Scientist: The target is a DsbA family protein from Streptomyces, possibly one domain of it: MNDSAPASPARPVLDVWCELQCSDCGTALEDLHALRERYGDRLELRLRHFPLDKHKHAYAAAQAAEEALDQGQGWPFVEAVLARVAEFDSAGEQVLLDVARELGLDAEELDTALIDGRHTLIVDADQAEGKAIGVTGTPTYVIDGERLDGGQSQEGLRERIETIVDRLLAA
The starting minibinder is: MSEEEFLRFLEKHLKKQVEYYLERYRKRKNGKGGKSAEELVEDIARMFIESVERYLRRELRRR

Here is the predicted structure of the unmutated complex.
């Protein structure tokens, strides 16, 4: 034992409590893209599921996102679905299969995952954890134990996140 | 979360998961033969185990 390793900054994690039928989460992608561009691999963006009961397809969409992640394209799937939120009203869950095909995912396996519920514990556990820490809407951000509500004021939100990330990286 | 709170969450989740599977199975079975009771029980048990395994793998990756 021994040898102090050179200090590596702990990689900050930004949890984003989100659901894929929420248009505000789609708007939030601009901030997430800017954060990804600014910090690259020094910041982890982590999706936390929070399907709202009022959105009929949000629970299925969360499961589909987990299946897409298992197939190697989690965020690309999430972003593509959020760009097409308006299509849920007419196409229902078909939006999810269409996005999977466009990304070259195995859409038949994704459809099977929606039926057999293999991702339901992950989604339910995220939702329960979000409720326990006071999440009531989407998007909601958590970093370094601080919750930032995206639905109340968007002004200065990315700047606040950047302030926290910069502080964590400097430690 | 206390052990008791977690056990209540898990019980509620299990009930929801069974209901979820049955609703999807009923809608999906057109054009396919029906499953026996034993097959349905096996599917539900497998679904739960796999869902737990995926959850645990994710939690382990999170440090």
């Amino acid at each position: 034992m021994n040898d102090s390793a050179p200090a590596s900054p702990a990689r900050p994690v930004l949890d984003v409590w989100c659901e894929l039928q929420c248009s505000d989460c789609g708007t939030a992608l601009e901030d997430l893209h800017a954060l990804r561009e600014r910090y690259g691999d020094r910041l982890e963006l982590r999706l936390r599921h929070f399907p709202l009961d009022k959105h009929k397809h949000a629970y299925a969409a969360a499961q589909a996102a987990e299946e897409a992640l298992d197939q190697g394209q989690g965020w690309p799937f999430v972003e593509a679905v959020l760009a097409r939120v308006a299509e849920f009203d007419s196409a229902g869950e078909q939006v999810l299969l269409d996005v999977a095909r466009e990304l070259g995912l195995d859409a038949e396996e994704l459809d099977t995952a929606l039926i057999d519920g293999r991702h339901t514990l992950i989604v339910d556990a995220d939702q329960a954890e979000g409720k326990a820490i006071g999440v009531t809407g989407t998007p909601t951000y958590v970093i370094d134990g601080e919750r930032l509500d995206g639905g109340q004021s968007q002004e200065g939100l990315r700047e606040r996140i950047e302030t926290i990330v910069d502080r964590l990286l400097a430690a | 979360m206390s052990e008791e709170e977690f056990l209540r969450f898990l019980e509620k989740h299990l009930k929801k998961q069974v209901e979820y599977y049955l609703e999807r199975y009923r809608k999906r079975k057109n054009g396919k033969g029906g499953k026996s009771a034993e097959e349905l029980v096996e599917d539900i048990a497998r679904m739960f185990i796999e869902s737990v395994e995926r959850y645990l793998r994710r939690e382990l990756r999170r440090r």

Colleague: All structures and outcomes here are model predictions, untested by experiment.

Scientist: What does S51->N/Y55->R do in the binder's second helix?

Colleague: It gives a poorer predicted binder. N51 extends serine's hydrogen bonding from the backbone of target L121 to G117 and T120. R55 forms a salt bridge with target E129 but loses tyrosine's packing on I122. A charged side chain may suit that nonpolar patch poorly, though the two effects aren't separated.

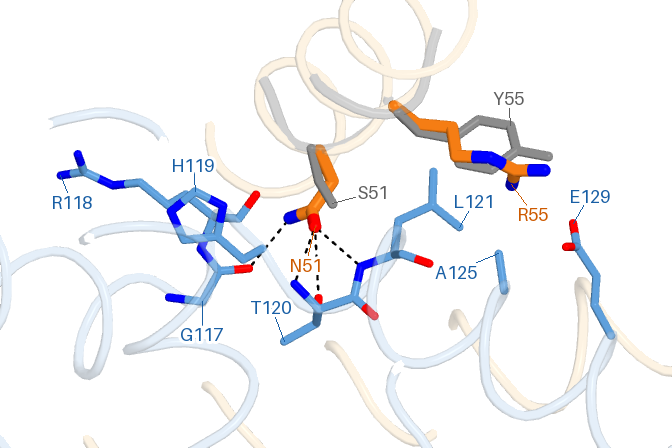
S51->N/Y55->R beside target G117 to L121, A125 and E129, with old side chains gray, new ones orange and target residues blue. The close-ups each come from a single predicted structure, whose polar contacts are dashed; a bond that most other predictions lack is treated as absent in the text.

Scientist: And F9->Y/Y55->F, one in each helix?

Colleague: That mutant is inferior by the score. F55 keeps tyrosine's packing on target L121, I122 and A125. Y9 adds backbone hydrogen bonds but loses phenylalanine's contact with target D124 and A128, so a polar hydroxyl may be awkward there.

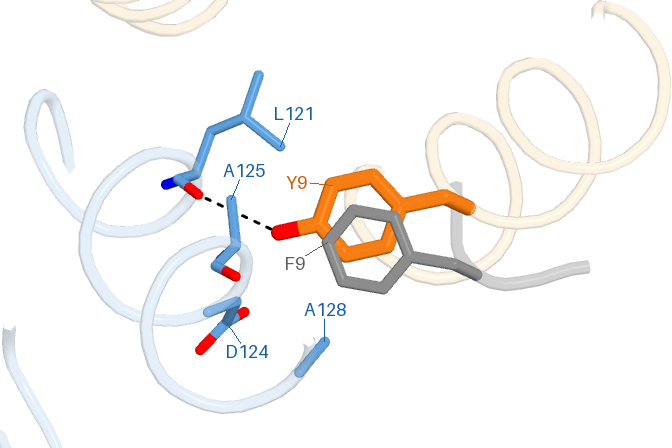
F9->Y beside target L121, D124, A125 and A128.

Scientist: What about R24->D/R28->Q, late in the first helix?

Colleague: The pair is predicted to be harmless, but no improvement, so the parent sequence stays. The arginines' salt bridges to target E93 and D111 disappear, and the binder shifts, with its K12 now pairing with target D124. Those two bridges seem dispensable.

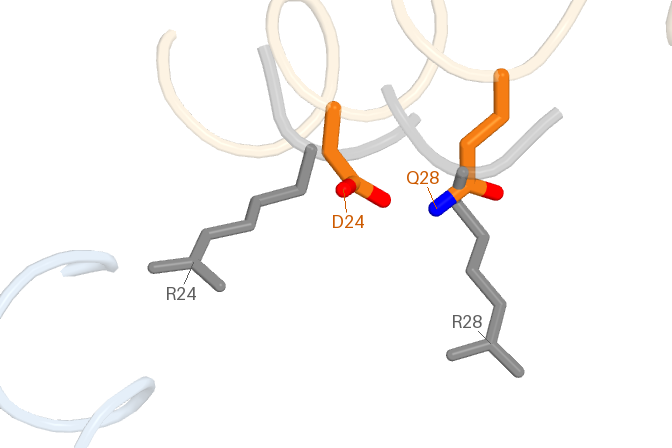
R24->D/R28->Q, with the old binder superimposed on the new pose.

Scientist: Y21->H/R24->M, in the same region?

Colleague: It is less likely to bind, by the model. Position 21 only grazes the target before and after, and M24 loses the bridge to target E93. Since that bridge looked expendable, binder H13 letting go of target D124 is another suspect, but the previous mutant tolerated that too. The cause is unclear.

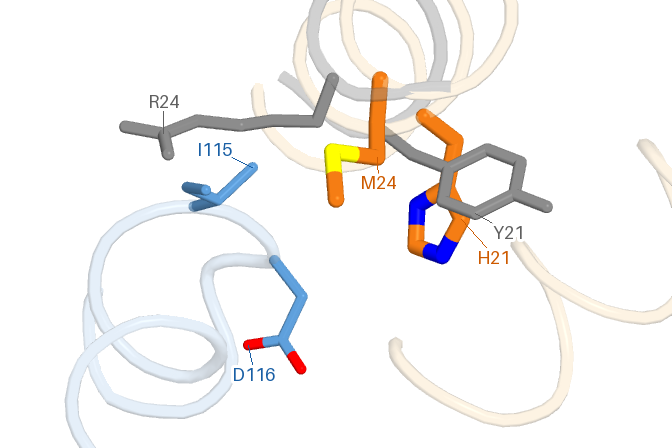
Y21->H/R24->M near target I115 and D116, with the old binder superimposed on the new pose.

Scientist: How does R28->Y/S51->D fare?

Colleague: It is predicted to be harmful. Y28 still rests on target I115 but cannot form the salt bridge with D111. D51 adds hydrogen bonds to target T120, yet placing a negative charge against backbone and nonpolar L121 may cost more than they repay.

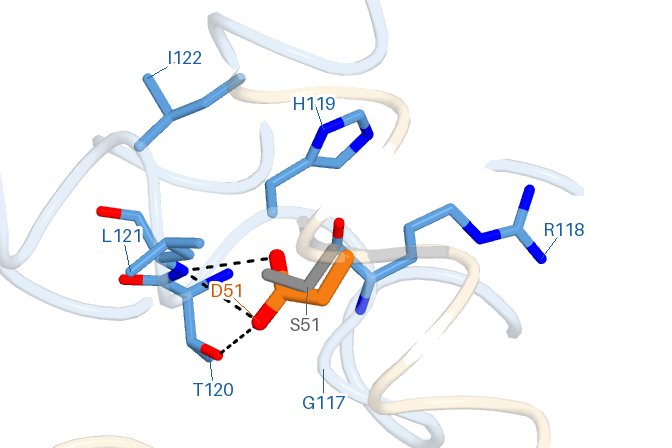
S51->D beside target G117 to I122.

Scientist: And R24->Y/Y55->L?

Colleague: It scores about level with the parent sequence, which stays. Y24 trades the bridge to target E93 for packing on I115 and D116. L55 covers target L121, I122 and A125 as tyrosine does, suggesting that this patch needs nonpolar bulk more than a ring.

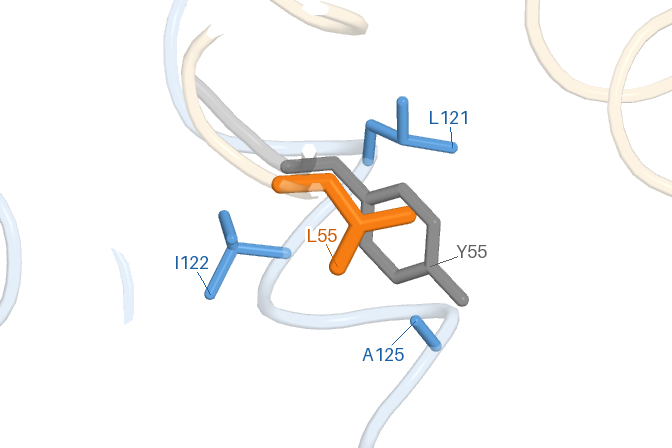
Y55->L beside target L121, I122 and A125.

Scientist: What happens with F9->M/K16->H/R24->E/Y55->N?

Colleague: This is a far poorer predicted binder, with no reliable placement on the target. It replaces both rings that cover target L121 and A125, along with the residues bridging to D124 and E93. Any of these losses could contribute.

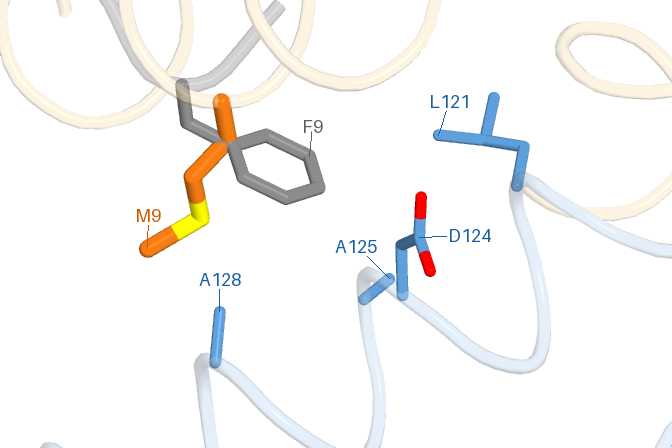
F9->M near target L121, D124, A125 and A128, with the mutant superimposed on the parent's pose.

Scientist: What about H13->W/S51->N?

Colleague: It is superior by the score and becomes the parent sequence. In the first helix, W13 swaps histidine's hydrogen bond to target D124 for one to T120, while its larger ring packs on L121 and D124. N51 again bonds to the backbone of target G117, T120 and L121. An amide can both donate and accept hydrogen bonds, which suits a loop running into a helix. Neither substitution is tried alone, so they share the credit.

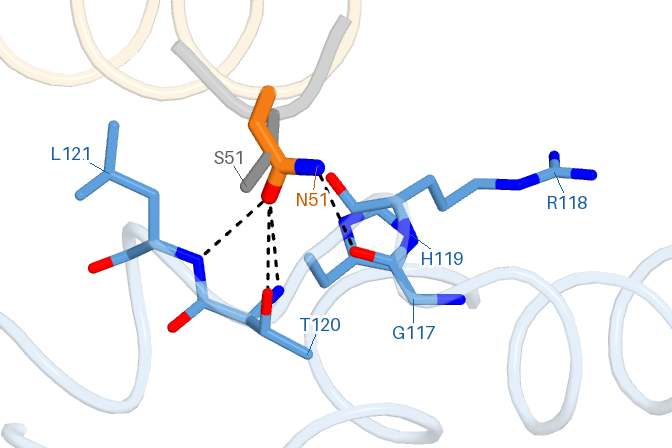
S51->N beside target G117 to L121.

Scientist: Then L10->Q/K16->R, both in the first helix?

Colleague: The model makes it much less likely to bind and finds no dependable pose. In the parent sequence, L10 only brushes target L121, while K16 bonds to target Y59 and pairs with D124. Glutamine might disturb the binder's own packing, or arginine might fit poorly despite keeping the charge.

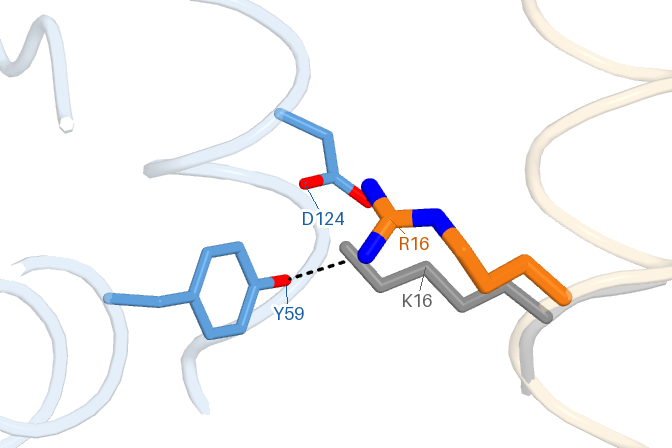
K16->R beside target Y59 and D124.

Scientist: And Y20->I/R57->N?

Colleague: The prediction hardly changes, and neither is kept. Y20 just grazes target I115, whereas I20 packs on D116 and G117. In the second helix, N57 loses arginine's faint contact with target D70. Both positions look peripheral in this parent.

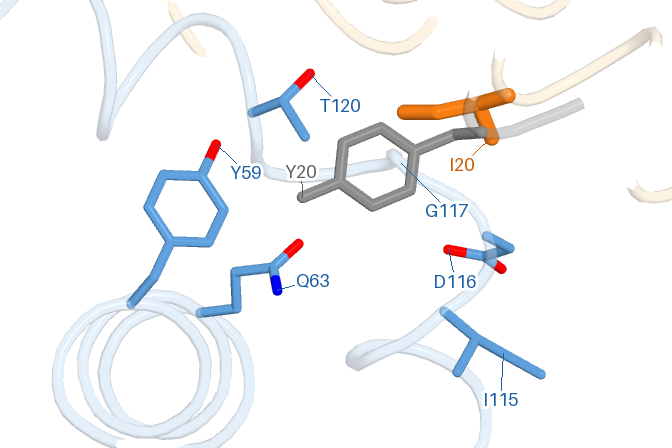
Y20->I beside target Y59, Q63, I115 to G117 and T120.

Scientist: What of M1->Q/Y20->S/R24->F/R58->F?

Colleague: The combination is inferior by the score. Q1, at the binder's tip, loses methionine's packing on target A128 and E129, while S20 and F24 make little or no contact. In the second helix, F58 gives up arginine's salt bridge to target D126 and most of its packing on I122. Escaping the like charge of target R48 apparently doesn't offset all this.

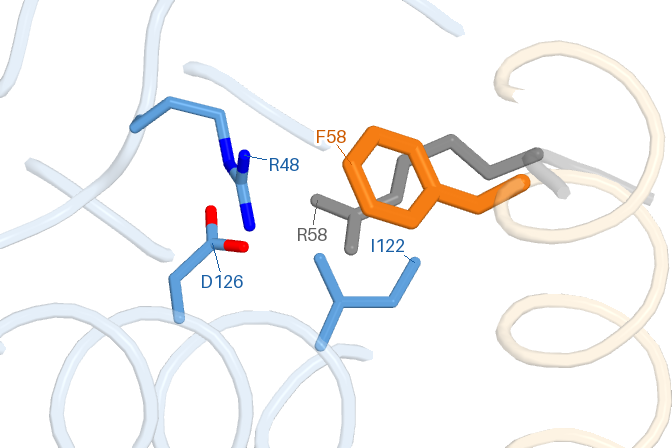
R58->F beside target R48, I122 and D126.

Scientist: R24->W/R54->E?

Colleague: That is a poorer predicted binder. W24 loses the contacts R24 now makes with target I115 and D116. In the second helix, R54 pairs with target D70, though it also lies near R118. Glutamate turns that salt bridge into a like-charge encounter, a plausible source of the decline.

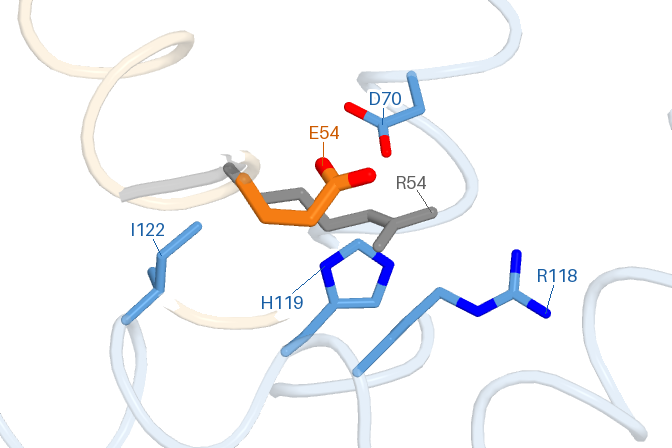
R54->E beside target D70, R118, H119 and I122.

Scientist: How about F9->H/R24->A?

Colleague: The change is predicted to be harmful. Phenylalanine spans target L121, D124, A125 and A128, but the smaller, more polar histidine keeps only A128. A24 no longer reaches the target. Since position 24 has tolerated lost contact before, I suspect position 9 more.

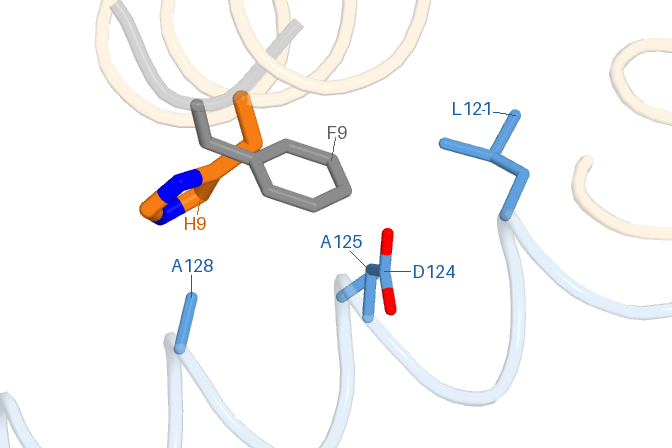
F9->H beside target L121, D124, A125 and A128.

Scientist: And E5->M/Q17->L, in the first helix?

Colleague: This mutant is more likely to bind, by the model, and is the new parent sequence. E5 has no lasting contact, whereas M5 packs on target A132, extending the nonpolar cover along that helix. L17 gives up glutamine's hydrogen bond to target T120 and only skims G117 and T120. The contacts point toward M5, although leucine could help by stabilizing the binder's helix.

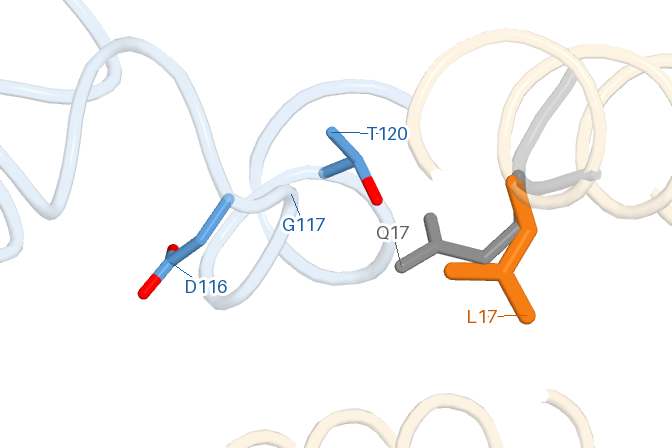
Q17->L beside target D116, G117 and T120.

Scientist: What does M1->F/M5->F do?

Colleague: By the score, it is inferior. F1 loses methionine's contact with target A128 and E129, and F5 sits on A128 instead of A132. Binder K16 also leaves target Y59. Flexible methionines may follow this surface better than rigid rings.

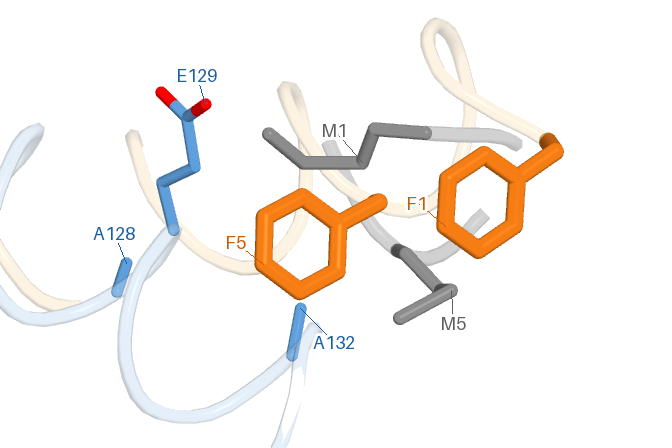
M1->F/M5->F near target A128, E129 and A132, with the old binder superimposed on the new pose.

Scientist: And M5->A/W13->L?

Colleague: The result is a poorer predicted binder. A5 no longer reaches target A132. L13 still packs on target T120 and L121, but loses contact with D124 and cannot donate tryptophan's hydrogen bond to T120. Both shorten the binder's reach, so either may matter.

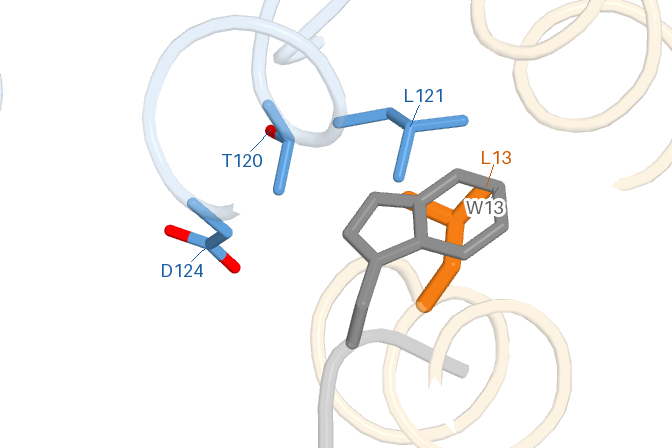
W13->L beside target T120, L121 and D124.

Scientist: What about M1->A/L17->F/Y55->F/R58->E?

Colleague: It is predicted to be very harmful, leaving no trustworthy pose. E58 puts an acid where arginine pairs with target D126, A1 removes the side chain lying on A128 and E129, and F17 adds bulk near G117 and T120. F55 is the mildest change chemically, but blame can't be assigned.

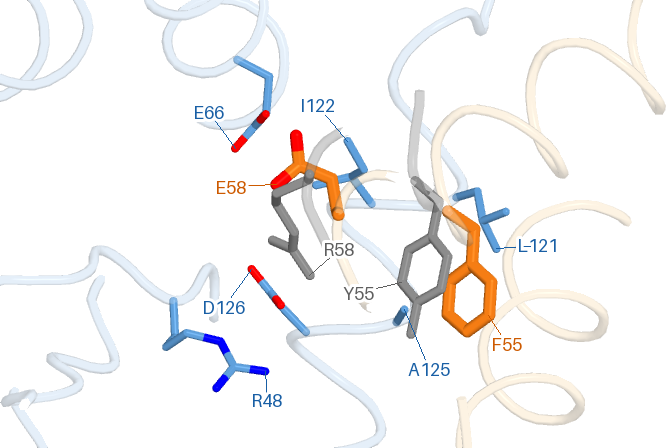
Y55->F/R58->E near target R48, E66, L121, I122, A125 and D126, with the mutant superimposed on the parent's pose.

Scientist: And L7->R/F9->L/R24->K/Y55->F?

Colleague: This is a better predicted binder, so all four pass into the parent sequence. L9 keeps the packing on target L121, D124 and A125, losing A128, and F55 keeps all of tyrosine's packing partners. Position 7 stays off the interface, and K24 trades packing on target D116 for a light touch on I115. Meanwhile binder L10 settles against target L121, and binder Y20 and Y21 bond to the backbone of target I115 and D116. The gain may come from this adjusted fit, with no single substitution isolated.

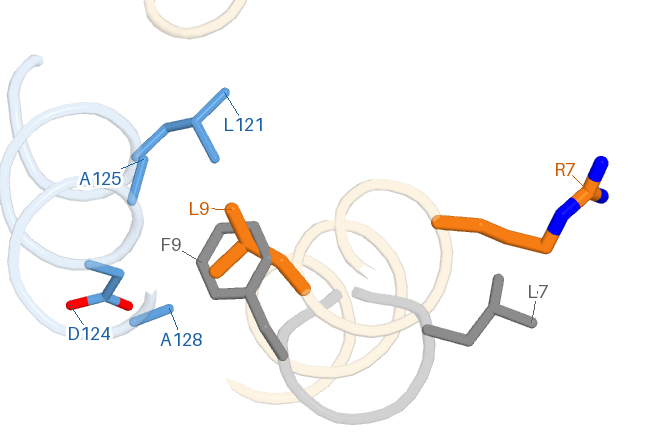
L7->R/F9->L, with target L121, D124, A125 and A128.

Scientist: What happens with K16->R/R62->A?

Colleague: The mutant is far inferior by the score. R16 keeps lysine's bonds to target Y59 and D124 and adds packing. A62, ending the second helix, loses most of its contact with target R46 but escapes the like charges of R46 and R48. Binder Y20 and Y21 lose their new backbone bonds. These contacts don't explain so large a drop. Both mutants carrying K16->R fare very badly, which casts suspicion on it, though each has another substitution.

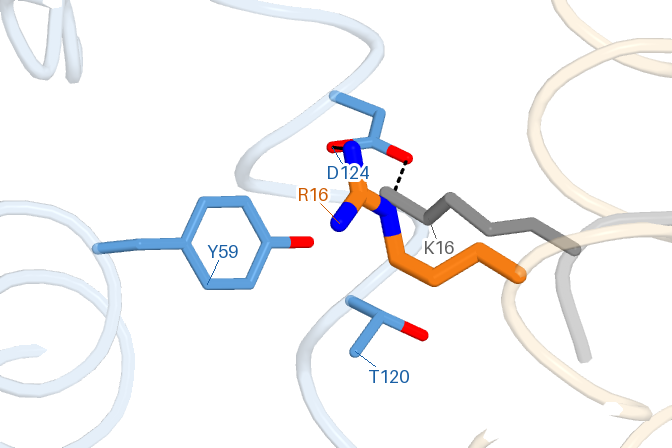
K16->R beside target Y59, T120 and D124.

Scientist: Which design comes out best overall?

Colleague: The one carrying E5->M/L7->R/F9->L/H13->W/Q17->L/R24->K/S51->N/Y55->F. It is a far better predicted binder than the start, with a confidently modelled interface: MSEEMFRRLLEKWLKKLVEYYLEKYRKRKNGKGGKSAEELVEDIARMFIENVERFLRRELRRR

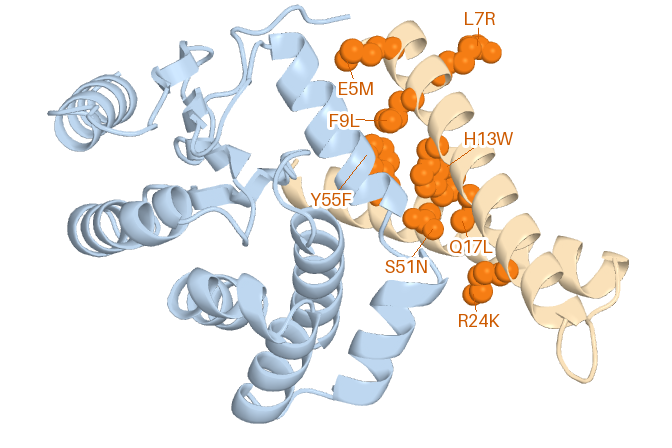
The final complex, with the target pale blue, the binder pale orange and side chains that differ from the start as orange spheres.

Scientist: So what does this target want from a binder?

Colleague: The predictions favor nonpolar cover along the target helix from T120 to A132. That means leucine or phenylalanine at binder position 9 and a sizeable hydrophobic residue at 55, both on target L121 and A125. Tryptophan at 13 adds a hydrogen bond to target T120, and methionines at 1 and 5 reach E129 and A132. Beside this patch, they favor a neutral asparagine at 51 bonding to the target backbone from G117 to L121. Around the rim, binder K16, R54 and R58 meet the target acids D124, D70 and D126.

Binder position 24 accepts varied side chains, and the starting salt bridges from 24 and 28 appear optional. Judging from combined substitutions, the predictions argue against polar residues at 9, charged or small polar ones at 55, acids at 51, 54 or 58, phenylalanines at 1 and 5, and arginine at 16.